Redesigning a minibinder against a DUF6317 family protein

The target was a DUF6317 family protein from Streptacidiphilus.

Target sequence: MGAGYQVVLHDLANAASTFTAQSAEVQSLQGILSPAPVETGDPTLDTVLRDLLISIGAIHDGIVKQLAAHGSALKTCHDNYSGSNADVARLFQTMMDAYT

Starting binder: DEEEEAELSKEDIKELEEALSSLLAVLKAMQRAAAEEEEEDEDVEEIKKRLRRLMRREIRRIERFVRRNPKAKISRFLQEILYIIKVLLALSQ

Co-folded model of the target and the binder:
Amino acid sequence: MGAGYQVVLHDLANAASTFTAQSAEVQSLQGILSPAPVETGDPTLDTVLRDLLISIGAIHDGIVKQLAAHGSALKTCHDNYSGSNADVARLFQTMMDAYT
Amino acid sequence: DEEEEAELSKEDIKELEEALSSLLAVLKAMQRAAAEEEEEDEDVEEIKKRLRRLMRREIRRIERFVRRNPKAKISRFLQEILYIIKVLLALSQ
Repeated sequence: MGAGYQVVLHDLANAASTFTAQSAEVQSLQGILSPAPVETGDPTLDTVLRDLLISIGAIHDGIVKQLAAHGSALKTCHDNYSGSNADVARLFQTMMDAYT
Repeated sequence: DEEEEAELSKEDIKELEEALSSLLAVLKAMQRAAAEEEEEDEDVEEIKKRLRRLMRREIRRIERFVRRNPKAKISRFLQEILYIIKVLLALSQ
């Protein structure tokens, strides 16, 4: 197939890897979000900080899952695109054989 | 120990509590907006943009607290929290 086909395959593979790597990088920040108790000496401030960390943790977990899902979806697109081009190549060869 | 004994003014503590409470409210609103993404309401995208704007405003308020109190123990903790929020905010665009 042509150079455009190989560029699309390369771009899909790179995008999938990027999302998967970003998911792993964001997941590595979880240690900050699962902290020892927050103690500032001000009970109101401690409560707000704890609630904030819980909320950030929920958003963080959601983003990790979304990045991993995007990576998986792009990998599937890459594999399907690769398979479809192989089928087109076989069809073309079959047509050429029929004419010769 | 001298870093632990740095005293925070009552005004700075009150401003920090207000900024953190506002940031928490914005984060909870963002979670609700994300859950509504399956709905056909075109206004959801505009709400998300407004919430990101509000989040940046509260981040700036907390950054001001950190600049005014650079040696306070809580300021180092806040810098880590702000870093994570900024990463999450960039990824949500």

All structures and binding outcomes here were computed predictions, not measurements.

Round 1. The binder's substitutions were L to H at position 23 and I to N at 84. L23 had touched target L52, and I84 target I32 and L33. With both in place, predicted binding was far worse than the starting baseline's. No reliable pose emerged, probably because polar side chains suited these hydrophobic partners poorly.

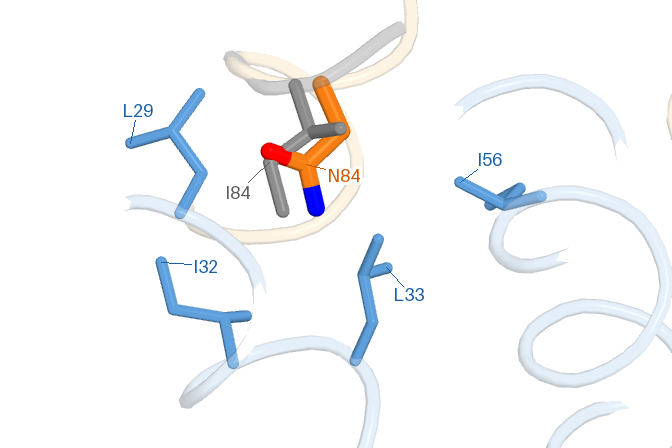
I to N at 84, overlaid on the earlier pose, with the old side chain gray, the new orange, and target L29, I32, L33 and I56 blue. These views use one predicted model apiece and draw its polar contacts as dashes; the text goes by what most predictions agree on, which may be fewer bonds.

Round 2. L to D at position 27, I to A at 85 and L to F at 91 replaced residues resting on target I56, I59 and I63. Swapping them in left a weaker predicted binder. It could not be placed reliably; burying aspartate beside isoleucines may have contributed.

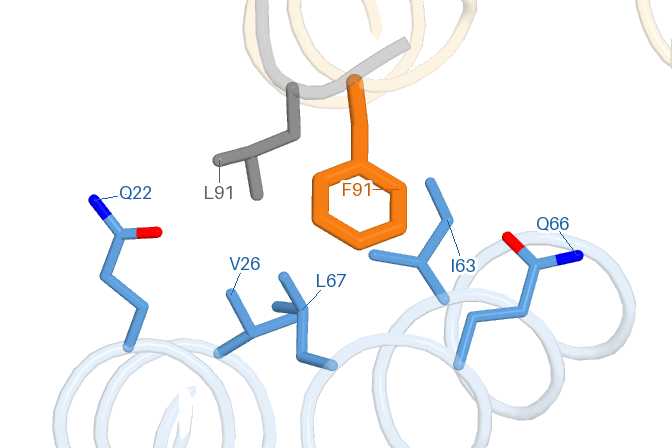
L to F at 91, overlaid on the earlier pose, near target V26, I63 and L67.

Round 3. S to R at position 21 accompanied L to Y at 23 and I to T at 84. S21 had grazed target V48, while the others met target L52, I32 and L33. Expected binding was weaker than the baseline's. The pose was uncertain, perhaps through crowding or lost hydrophobic contact.

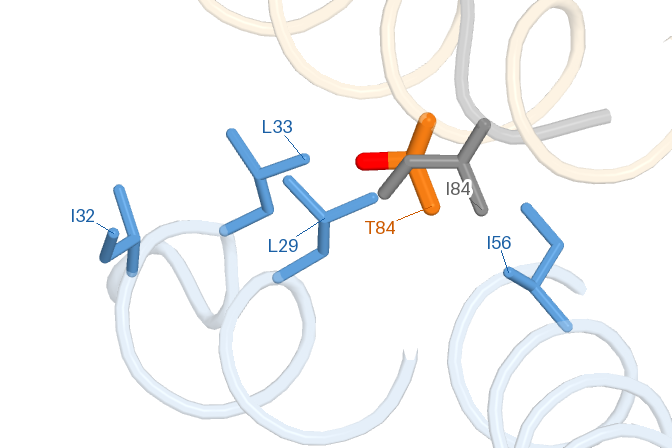
I to T at 84, with target I32 and L33.

Round 4. I to N at position 84 returned, with L to V at 88. I84 had touched target I32 and L33, and L88 target H60 and I63. The variant was predicted to bind worse. No dependable pose formed, again casting suspicion on a polar residue at 84.

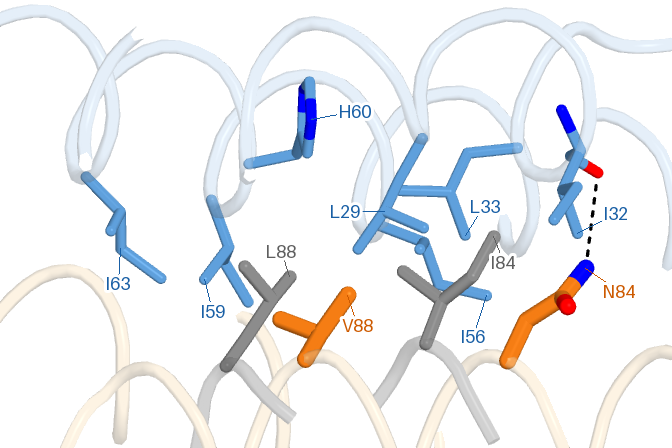
I to N at 84 and L to V at 88, with target I32, L33, H60 and I63.

Round 5. L to K at position 27 and I to A at 84 replaced side chains lying against target I56 and I59, and I32 and L33, respectively. The swap weakened predicted binding. Placement was unresolved, though a charge at 27 plausibly suited the isoleucines poorly.

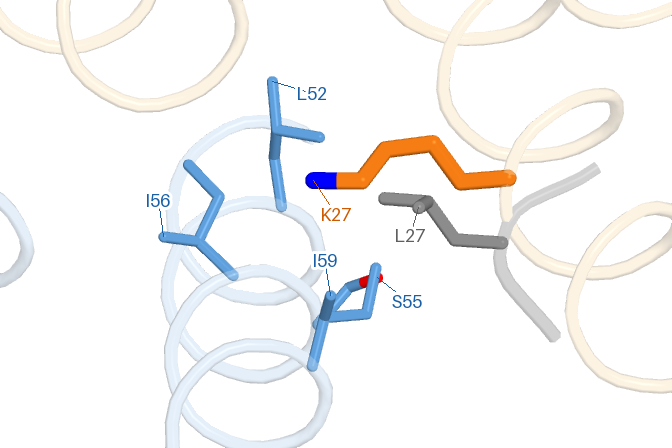
L to K at 27, with target I56 and I59.

Round 6. K to R at position 28 joined I to A at 84. K28 had brushed target S55, and I84 had met target I32 and L33. Expected binding was far stronger, and this became the baseline. R28 formed a salt bridge with target D51, A84 nestled against target L33 and I56, and binder F77 and E80 reached target P35. Small, nonpolar alanine may have let the helix settle differently, but neither substitution was tested alone.

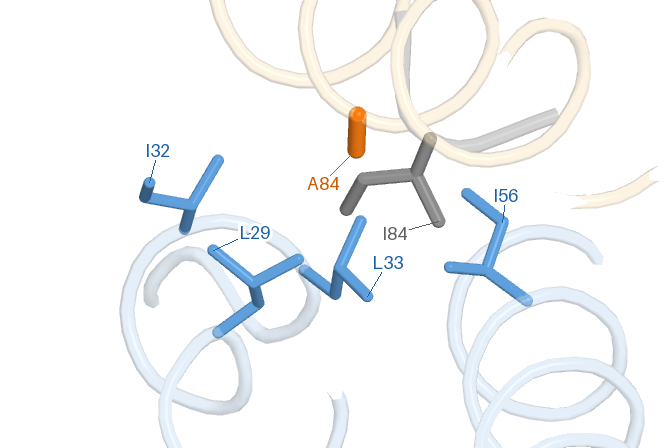
I to A at 84, with target I32, L33 and I56.

Round 7. The substitutions were E to K at position 17, L to W at 24 and L to Y at 91. E17 had touched target T44 and L45 near the like-charged D42; L24 met target D51 and L52, and L91 target V26 and L29. With these in place, modelled binding was worse. K17 paired with target D42 and both aromatics made hydrogen bonds, but binder R28 lost its salt bridge. The bulky rings possibly disturbed the fit.

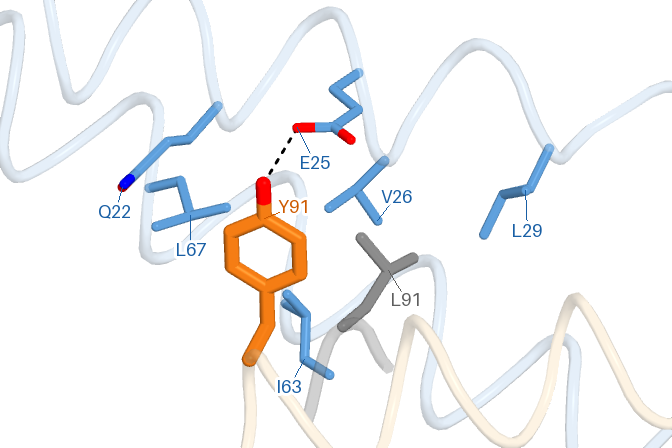
L to Y at 91, with target Q22, E25, V26 and I63.

Round 8. L to H at position 27, F to Y at 77 and I to V at 85 came together. L27 had touched target S55 and I59, F77 the target's P35–V38 loop, L49 and L53, and I85 target I56. The swap left predicted binding about equal and was not kept. Y77 hydrogen-bonded to the target's A36 backbone while V85 withdrew from target I56, so gains and losses may have cancelled.

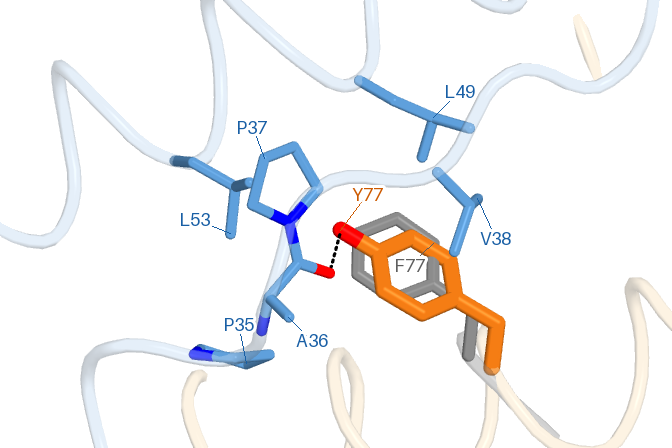
F to Y at 77, with target A36, V38 and L49.

Round 9. E to I at position 17 came with A to M at 34 and N to H at 69. Only E17 had made steady contact, on target T44 and L45 near D42. Expected binding was stronger, making this the baseline. I17 kept that packing, M34 reached target I59, G62 and I63, and H69 made no lasting contact. Relieved charge repulsion and added hydrophobic contact were both plausible causes.

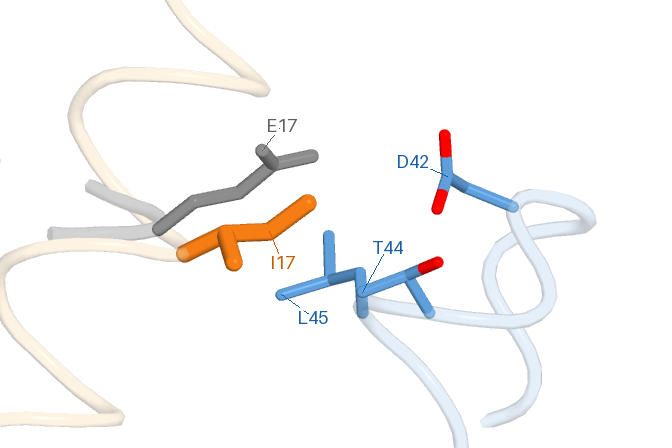
E to I at 17, with target D42, T44 and L45.

Round 10. The substitutions were Q to V at position 31, I to T at 81 and L to H at 88. Q31 had hydrogen-bonded to target S55, I81 made only glancing contacts, and L88 lay against target L33, I56, I59 and H60. Predicted binding was about the same, and the baseline stood. V31 lost the hydrogen bond while H88 made one to target H60, perhaps an even trade.

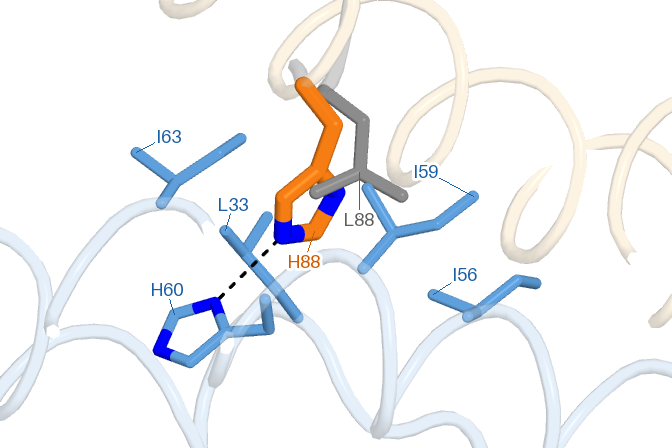
L to H at 88, with target L33, I59 and H60.

Round 11. L to E at position 24, I to T at 85 and L to R at 88 replaced residues touching target D51, L52, I56, L33, I59 and H60. Swapping them in left a comparable predicted binder, which was not kept. E24 hydrogen-bonded to target S55, and R88 to target S34, H60 and the L33 backbone. These bonds may have offset those lost by binder R28 and Q31.

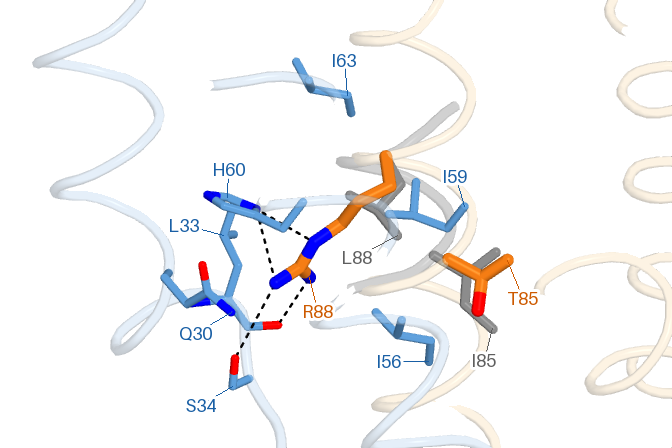
L to R at 88 and I to T at 85, with target L33, S34, I56 and H60.

Round 12. L to M at position 16 accompanied M to E at 34. L16 had touched target L45, and M34 target I59, G62 and I63. Expected binding was weaker than the baseline's. M16 kept its contact but E34 only skimmed target Q66, making lost methionine packing the likelier cause.

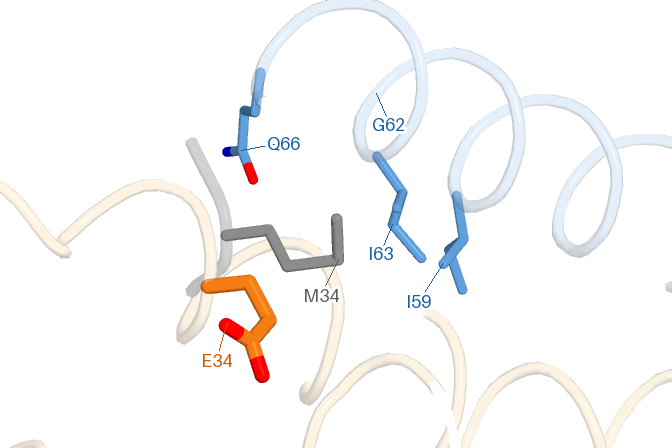
M to E at 34, with target I59, G62, I63 and Q66.

Round 13. E to N at position 37 joined I to Y at 85. E37 had lacked a steady partner, whereas I85 rested on target I56. With both in place, predicted binding was far worse. No trustworthy pose emerged, possibly because tyrosine was too large for the site.

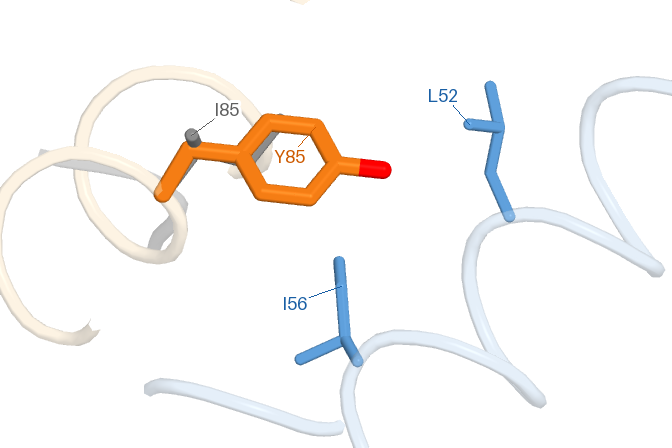
I to Y at 85, with target L52 and I56.

Round 14. Q to V at position 31 came with L to V at 88. Q31 had met target S55, A58 and I59, and L88 target L33, I56, I59 and H60. The swap left predicted binding about level, and the baseline stayed. The valines retained these contacts apart from target S55 and I56, which apparently sufficed.

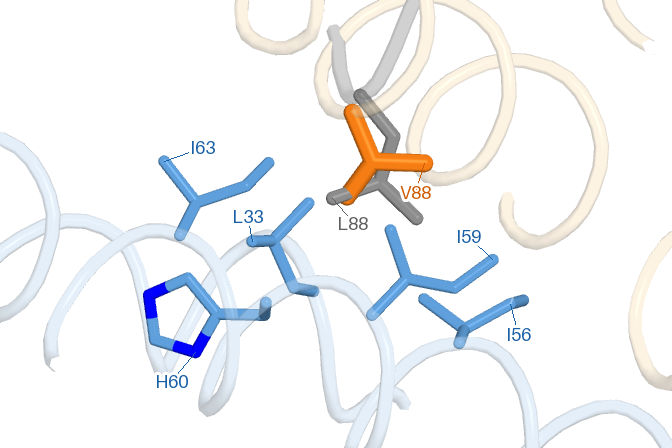
L to V at 88, with target L33, I59 and H60.

Round 15. The substitutions were L to A at position 20, I to V at 74 and V to I at 87. L20 had pressed on target L49 and L52, I74 grazed target T40 and L49, and V87 touched target L33. Expected binding was stronger, and this became the baseline. A20 made little contact, V74 settled on target T40, and I87 stayed on target L33. Binder K73 gained target V38, and binder I81 target L53 and I56, suggesting that trimming bulk let neighbours fit closer.

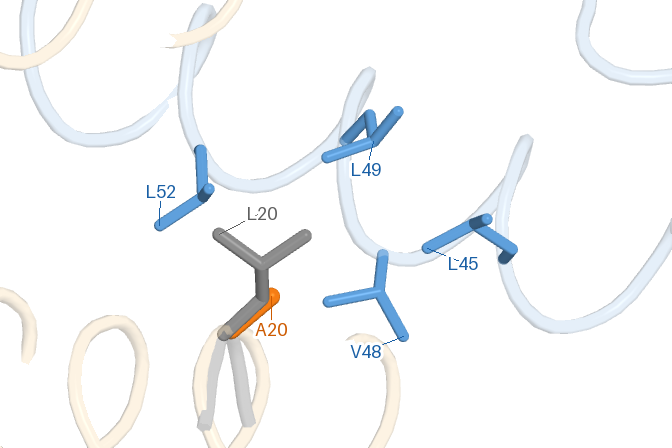
L to A at 20, with target V48, L49 and L52.

Round 16. L to M at position 27, R to E at 28 and E to A at 37 came together. L27 had touched target S55 and I59, R28 paired with target D51, and E37 now hydrogen-bonded to target Q66. Modelled binding was about the same, so the baseline held. Both polar links vanished, but M27 added target I56, perhaps compensating.

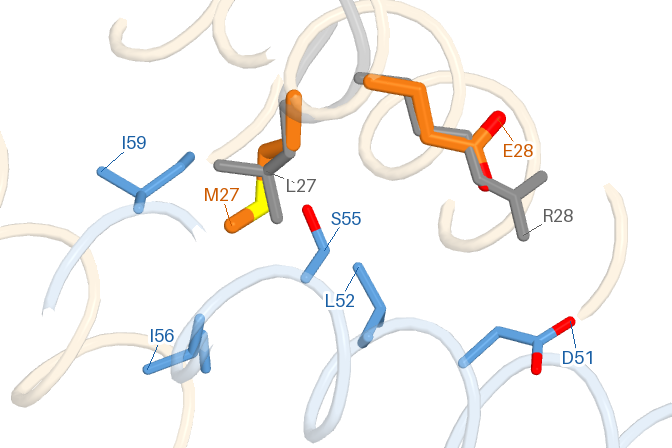
L to M at 27 and R to E at 28, with target D51, S55, I56 and I59.

Round 17. R to K at position 61 accompanied F to L at 77. R61 had no steady partner; F77 covered target A36, P37, V38, L49 and L53. The swap left a similar predicted binder and was not kept. K61 stayed unengaged and L77 touched target P35, V38 and L49, suggesting that a ring was dispensable.

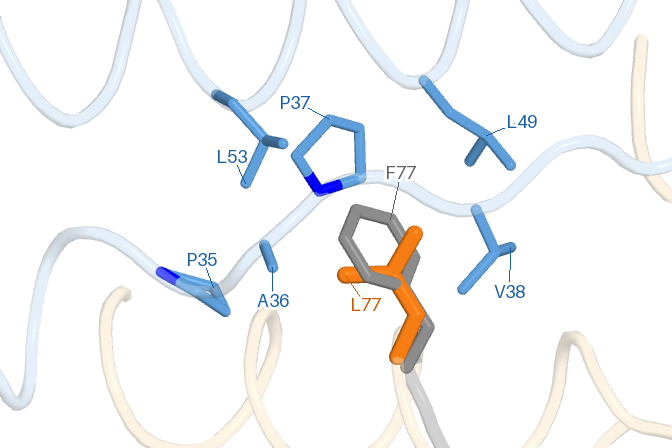
F to L at 77, with target P35, V38 and L49.

The best design came from round 15, also carried the substitutions of rounds 6 and 9, and was predicted to bind far better than the start.

Final binder: DEEEEAELSKEDIKELIEAASSLLAVLRAMQRAMAEEEEEDEDVEEIKKRLRRLMRREIRRIERFVRRHPKAKVSRFLQEILYAIKILLALSQ

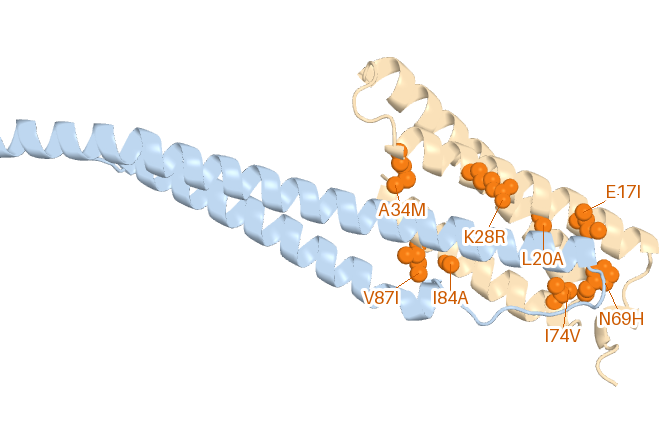
The final complex, with the target pale blue, the binder pale orange and the changed side chains as orange spheres.

The predictions favored a largely hydrophobic face on the binder's first and third helices. Binder L16 and I17 covered target L45, binder L23 and L24 target L52, and binder L27 and M34 target I59. On the third helix, F or L at 77 met target V38 and L49, while binder I81, A84, I85 and L88 gathered around target I56.

They also favored small side chains at 20 and 84, an uncharged one at 17 and methionine at 34, although each was tested only alongside other substitutions. Position 88 was tolerant, and the salt bridge from binder R28 to target D51 appeared replaceable. The disfavored combinations held charges at 27, glutamate at 34, polar residues at 84, histidine or tyrosine at 23, or tyrosine at 85. Added hydrogen bonds did not reliably improve predicted binding.